A loop valine, set beside strands rich in acidic residues, marked the binding site on the target, the glycine cleavage system H protein from Basidiomycota.

Target sequence: MLATSMLRSTLLRSIVRSSSIGAGFAQRHMAVRTVVTTRYTIEHEWIRFDSSSSIGTIGITDYAQKSLGDVVYVELPTPETQVEKGEQIGAVESVKAASDIYAPVSGQIEEVNDALGDEPGLLNKSAHDEGWLAKIKLSNPSEFEQLLNDDAYKAFCAGSGDAH

Starting binder, an 89-residue helical minibinder: NKEQRALGLRYKNAYVKIRRAARAKLEKEMNEALAAAKKAGDEKLYKELEALFLEKFKEMYKKLDKLRKEMIAEFKRELAELKARQAAQ

Predicted structure:
Amino acid sequence: MLATSMLRSTLLRSIVRSSSIGAGFAQRHMAVRTVVTTRYTIEHEWIRFDSSSSIGTIGITDYAQKSLGDVVYVELPTPETQVEKGEQIGAVESVKAASDIYAPVSGQIEEVNDALGDEPGLLNKSAHDEGWLAKIKLSNPSEFEQLLNDDAYKAFCAGSGDAH
Amino acid sequence: NKEQRALGLRYKNAYVKIRRAARAKLEKEMNEALAAAKKAGDEKLYKELEALFLEKFKEMYKKLDKLRKEMIAEFKRELAELKARQAAQ
Repeated sequence: MLATSMLRSTLLRSIVRSSSIGAGFAQRHMAVRTVVTTRYTIEHEWIRFDSSSSIGTIGITDYAQKSLGDVVYVELPTPETQVEKGEQIGAVESVKAASDIYAPVSGQIEEVNDALGDEPGLLNKSAHDEGWLAKIKLSNPSEFEQLLNDDAYKAFCAGSGDAH
Repeated sequence: NKEQRALGLRYKNAYVKIRRAARAKLEKEMNEALAAAKKAGDEKLYKELEALFLEKFKEMYKKLDKLRKEMIAEFKRELAELKARQAAQ
């Protein structure tokens, strides 16, 4: 009998609410708001879009990496591949859980973070920065505008059951 | 190009199916072993099984990554053949 596992679940919920604020703050401190912005999906991906280059950087949120626990494997897309919004393009896996990664927008994969092959734990340590997954050249920038902004994503996470 | 994209999706979907099946099998084995240790009240065994399954997951992902690389190589070969046929038209 492990009554402590229910208590552990309660404690884990209190820990989960931390660092998506950091990504929001970084975005708000960029005075040139029309150049680089970050949006989110309900699958807990973030995409940071540079409108001047049409390049988006894709990752998973702190909410997602905390739910997964210690990441042991990252599947990344292949550079030069065309993907469509909503297409499975990768996966992040721990012993505790697995999460598929879905393309937040359509485009061509330009680059992947090869460091994740050797250090998948970068996703736990630095989900919004060093733990980026892929860079995509957007083929349809209007798809980015359909994604959740910071406030909508925070509200979504607060409504998702054990989020705060 | 529609045909080229469909080829890529076939290879990716085949790999993803294999990965999901392999994980589901290992996860089931782990959950059954951990549940048995929990039912027995053997917390030392439970922790030993957790460490054992962590290593089993790591080995599974090494094998899957090797398979994925082999499938990407085969995809690239078949893609080149498709492009050559399309260019001949």

All structures and binding effects were computed, and none was measured. Each step was made on, and compared with, the best design so far, termed the reference.

## Step 1: position 61

The change was Y to W at position 61, in helix 2, where the tyrosine lay against target V72, Y73 and E93 and hydrogen-bonded to E93. The predicted effect on binding was a large impairment. No reliable pose emerged, perhaps because the indole was too bulky, and the change was dropped.

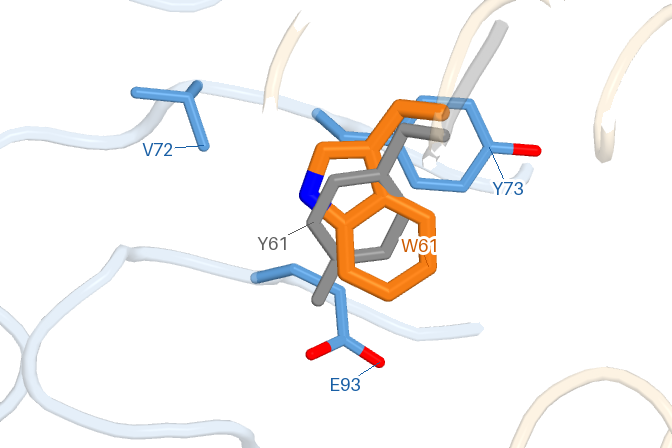
Y to W at position 61, with the old side chain gray, the new one orange and target V72, Y73 and E93 blue. Here and below, any dashes link polar atoms that lie close in one sampled model; the discussion ignores those that don't recur across predictions.

## Step 2: position 68

R to Q at position 68 replaced a helix 2 arginine that rested on target E75 and hydrogen-bonded to the L76 backbone. The variant was predicted to gain affinity and became the reference. Q68 only grazed target Y73, E75 and L76, while binder R19 gained contact with Y73 and binder R23 left A97. These contacts did not clearly explain the gain.

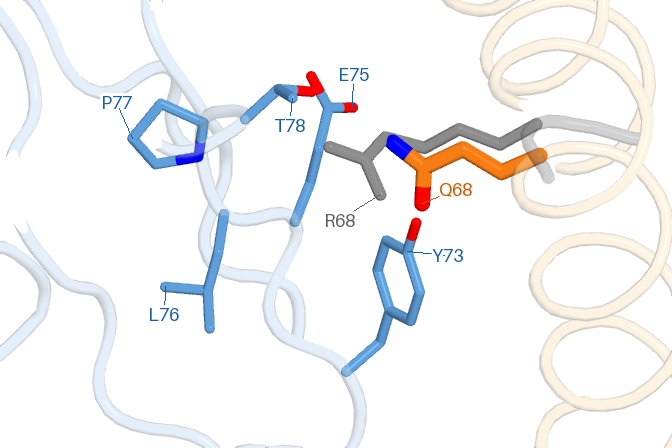
R to Q at position 68, with target Y73, E75 and L76.

## Step 3: positions 20 and 65

R to K at position 20 accompanied D to N at position 65. In helix 1, R20 had formed a salt bridge with target D100; in helix 2, D65 had no lasting contact. The pair was a predicted winner and was kept. K20 preserved the bridge, and N65 brushed target Y73. Removing a negative charge near an acidic surface may have helped, but neither change was tested alone.

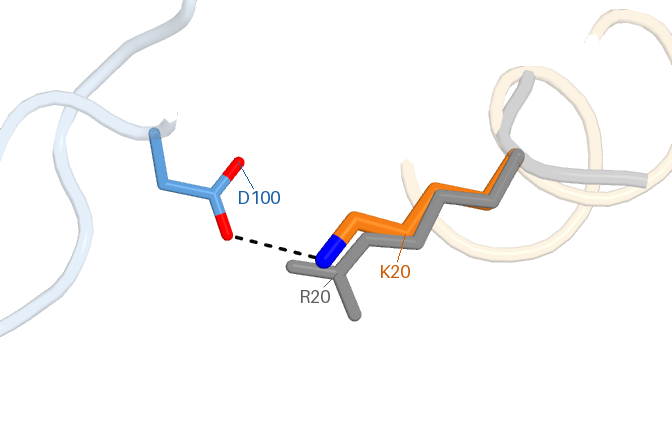
R to K at position 20, with target D100.

## Step 4: positions 16 and 75

V to T at position 16 came with F to W at position 75. The valine had lightly touched target E75 and Q88, and the phenylalanine T78. The computed result was an improvement, and both were carried forward. T16 hydrogen-bonded to target Q88, while W75 lay against T78 and T81. The new hydroxyl, the broader ring or both could have contributed.

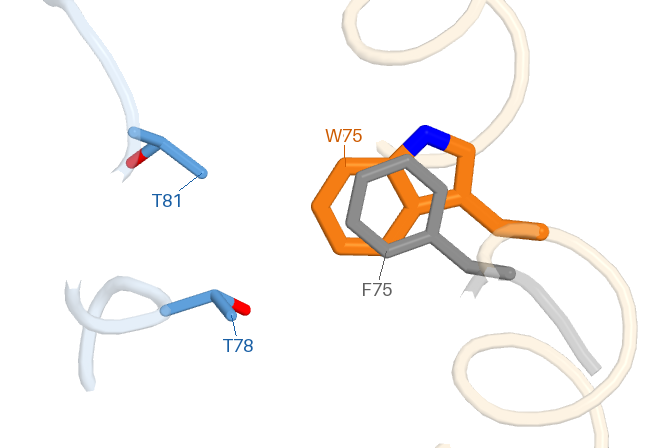
F to W at position 75, with target T78 and T81.

## Step 5: position 61

Y to H at position 61 altered the ring that covered target V72, Y73 and E93. This variant was predicted to lose affinity and was set aside. H61 still met Y73 and hydrogen-bonded to E93 but no longer reached V72, suggesting that the bond could not compensate for a smaller, more polar ring.

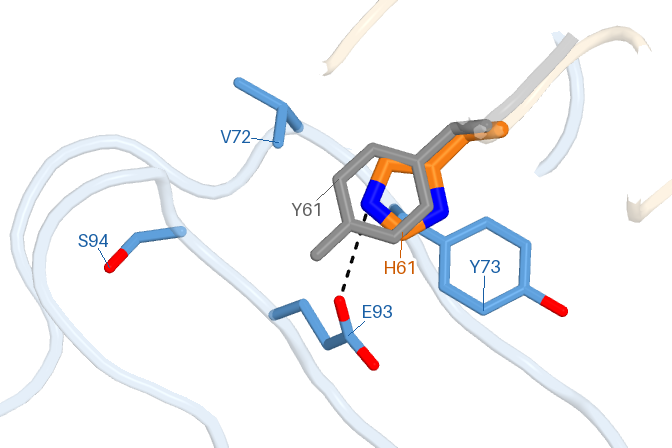
Y to H at position 61, with target V72, Y73, E93 and S94.

## Step 6: positions 15 and 23

Helix 1 received Y to R at position 15 and R to N at position 23. Y15 had hydrogen-bonded to target Y73 and leaned on E75. R23 had paired with target E93, hydrogen-bonded to the S94 and V95 backbone and touched A98.

The combination lost heavily in predicted binding and was discarded. The binder shifted, with N23 disengaged and R15 hydrogen-bonding to target T78 and the L76 backbone. New contacts formed elsewhere, but binder R5 and K12 lost salt bridges to E84 and E87, respectively. Loss of the R23 network was a plausible, though not isolated, cause.

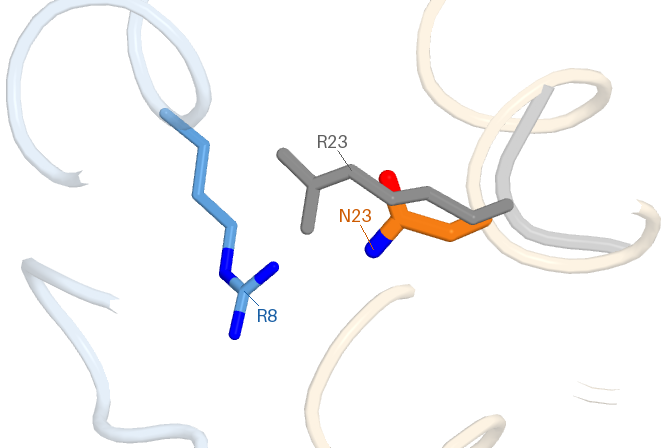
R to N at position 23, with the old binder laid onto the new pose and target R8 drawn.

## Step 7: position 23

R to L at position 23 changed only the arginine that engaged target E93, S94, V95 and A98. The prediction was a severe impairment, and the reference stood. The complex could not be modelled with confidence. Leucine offered neither charge nor side-chain hydrogen bonds, so the polar tip of arginine was probably what this loop required.

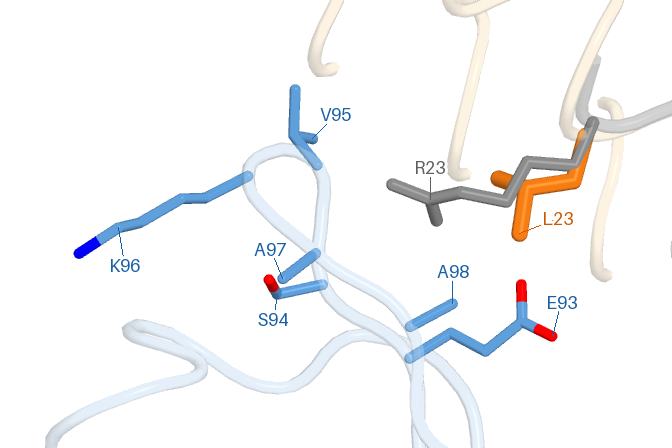
R to L at position 23, with the variant laid onto the earlier pose beside target E93 through A98.

## Step 8: positions 9 and 57

L to R at position 9 was paired with F to Y at position 57. L9 had skimmed target E87, and F57 had rested on V95. The variant lost affinity in the model and was not retained. R9 formed salt bridges with target E84 and E87, but binder R5 lost its E87 bridge and its bond to the Q82 backbone. Y57 stayed on V95. The arginines may have competed, or the added hydroxyl may have suited a nonpolar contact poorly.

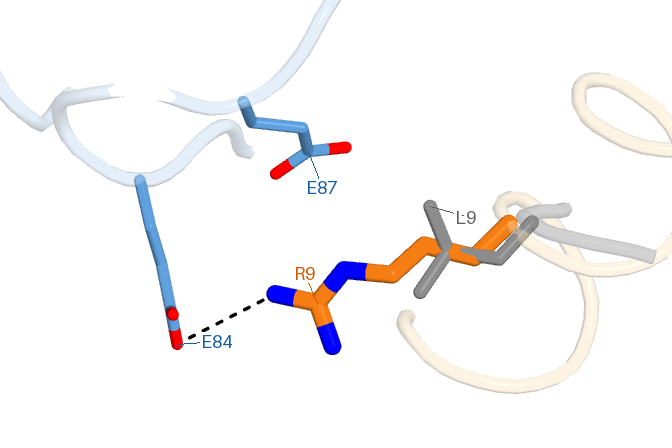
L to R at position 9, with target E84 and E87.

## Step 9: positions 15 and 61

Y to F at position 15 and Y to F at position 61 removed the hydroxyls that bonded to target Y73 and E93, respectively. The pair was neutral for predicted binding, and the reference kept its tyrosines. Both hydrogen bonds vanished, yet F15 remained on target E75, and F61 on V72, Y73 and E93. The rings thus appeared to matter more than their hydroxyls.

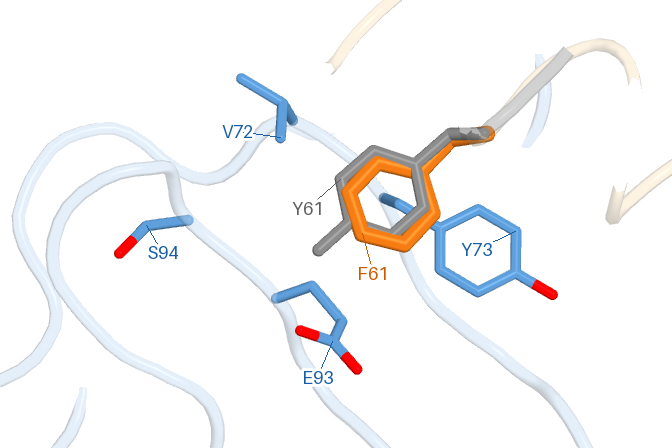
Y to F at position 61, with target V72, Y73, E93 and S94.

## Step 10: positions 5 and 61

R to G at position 5 was combined with Y to W at position 61. R5 had held target E84, E87 and the Q82 backbone, while Y61 had covered V72, Y73 and E93. A large impairment was predicted, and both were dropped. No dependable pose was found. Tryptophan alone had done the same in step 1, so the cost of glycine remained unknown.

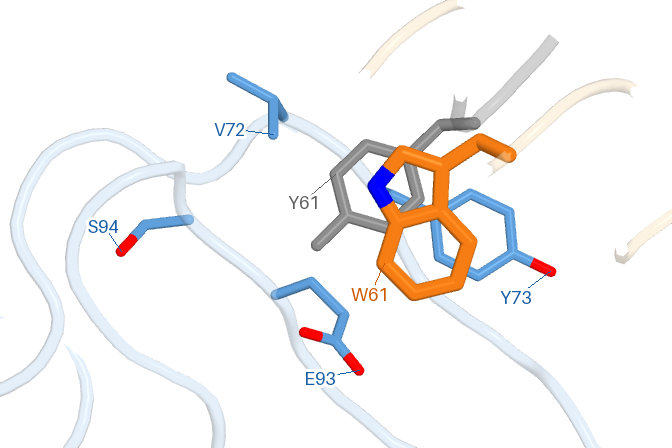
Y to W at position 61, with target V72, Y73, E93 and S94.

## Step 11: position 61

Y to R at position 61 put a positive charge where the ring had met target V72, Y73 and E93. The variant was expected to lose much affinity and was rejected. In a shifted pose, R61 formed a salt bridge with E93 and hydrogen-bonded to Y73 but missed V72. Charge pairing apparently could not replace the fit of a six-membered ring.

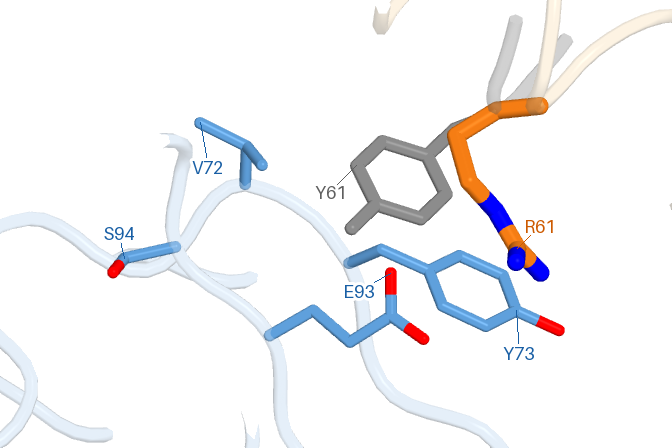
Y to R at position 61, with target V72, Y73, E93 and S94.

## Step 12: positions 5 and 12

The changes were R to Q at position 5 and K to A at position 12. R5 had engaged target Q82, E84 and E87, and K12 had bound E87 and the Q88 backbone. The model made this pair a loser by a wide margin, and it was discarded. Neither new residue held the target, the binder moved, and its R19 and K20 lost their bridges to D100. The two basic residues had probably anchored this end of helix 1.

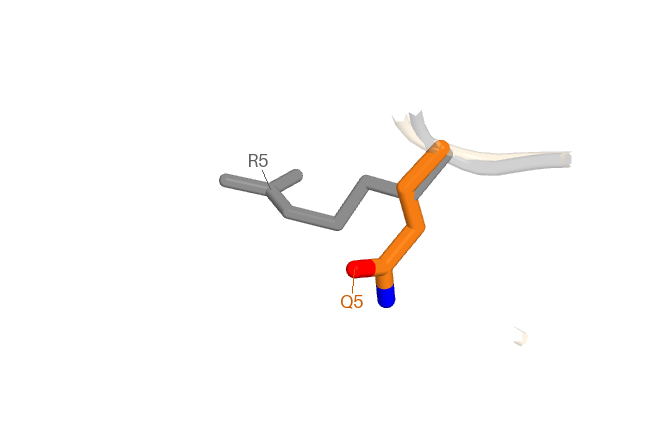
R to Q at position 5, with the old binder laid onto the new pose.

## Step 13: position 30

M to E at position 30 replaced a helix 1 methionine that lay against target V95. The computed effect was a large impairment, so methionine stayed. E30 scarcely reached the valine. A carboxylate likely made a poor cover for this nonpolar side chain and may also have been repelled by the acidic site.

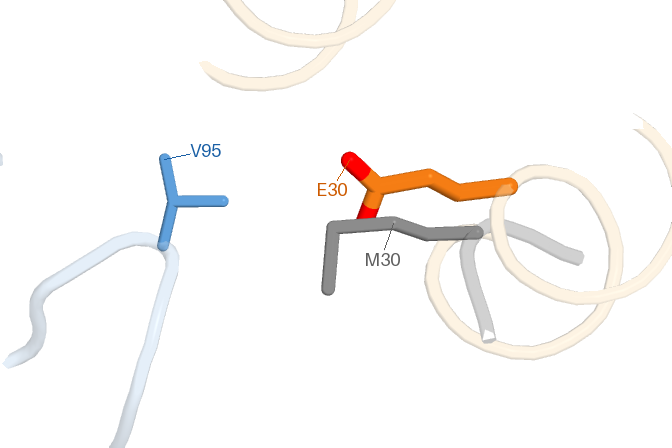
M to E at position 30, with target V95.

## Step 14: positions 5 and 20

R to K at position 5 came with K to M at position 20. R5 had bound target Q82, E84 and E87, and K20 had paired with D100. Predicted affinity fell sharply, and neither change was kept. K5 and M20 made no lasting contacts, and the bridges from binder K12 to E87 and binder R19 to D100 also disappeared. Lysine's shorter reach, the lost charge at position 20 or both may have been responsible.

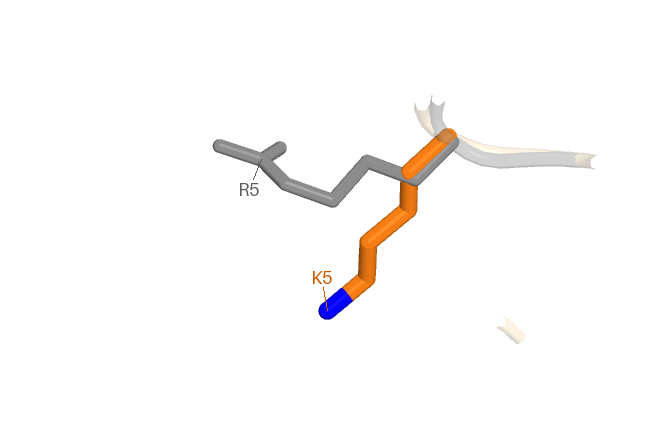
R to K at position 5, with the old binder laid onto the new pose.

## Step 15: position 76

K to Q at position 76 altered a helix 2 residue that only brushed target T78. The change was neutral for modelled binding and was not adopted. Q76 touched T78 just as lightly, consistent with a peripheral position where charge mattered little.

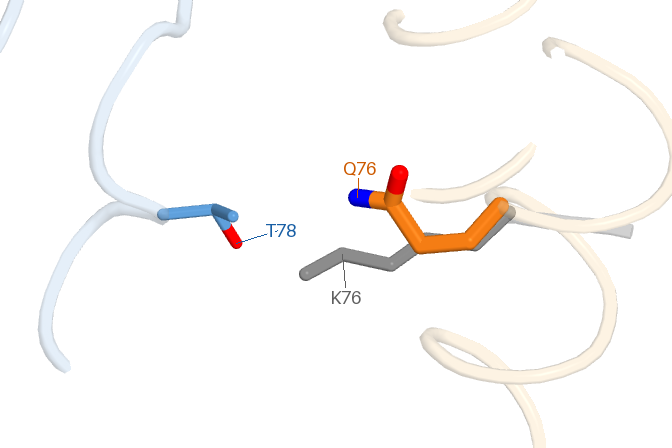
K to Q at position 76, with target T78.

## Step 16: position 68

Q to R at position 68 reversed step 2, replacing a glutamine that grazed target Y73, E75 and L76. An improvement was predicted, and the variant became the reference. R68 again rested on E75 and hydrogen-bonded to the L76 backbone. These contacts alone could not explain the gain, because arginine had made them when glutamine was preferred. The intervening changes may have altered the balance.

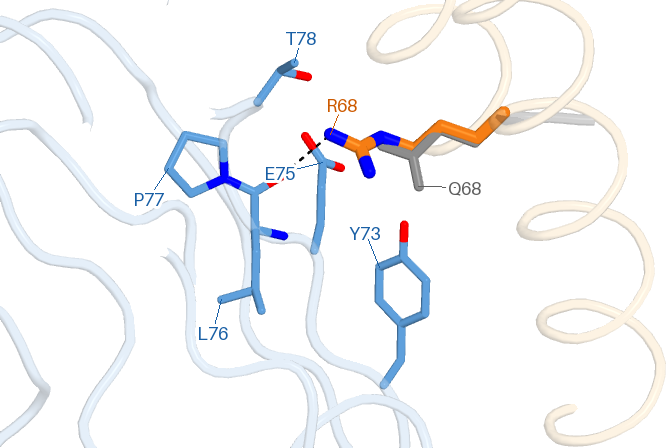
Q to R at position 68, with target Y73, E75 and L76.

## Final design and site preferences

The best design overall came from step 16: NKEQRALGLRYKNAYTKIRKAARAKLEKEMNEALAAAKKAGDEKLYKELEALFLEKFKEMYKKLNKLRKEMIAEWKRELAELKARQAAQ

It carried V to T at position 16, R to K at position 20, D to N at position 65 and F to W at position 75. Its interface was confidently modelled, and its predicted binding was far better than that of the starting design.

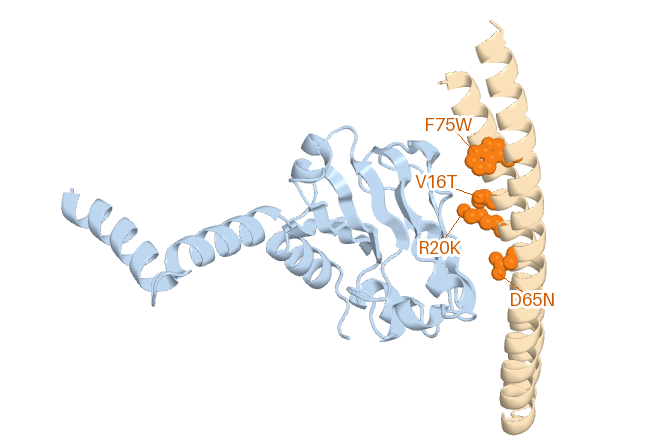
The final complex, with the target pale blue, the binder pale orange and side chains differing from the start as orange spheres.

The predictions favored a basic face on binder helix 1: R5 and K12 toward target E84 and E87, R19 among E75, E93 and D100, lysine or arginine at position 20 beside D100, and R23 against E93 and the adjoining loop backbone. They also favored nonpolar cover of target V95 by M30 and F57, and tyrosine or phenylalanine at binder positions 15 and 61. T16 with W75, and K20 with N65, were supported only as pairs, while the preference at position 68 seemed to depend on context.

The predictions argued against tryptophan, histidine or arginine at position 61, an acid at position 30 and replacement of R23. Every variant lacking R5 also fared much worse, although each carried a second change.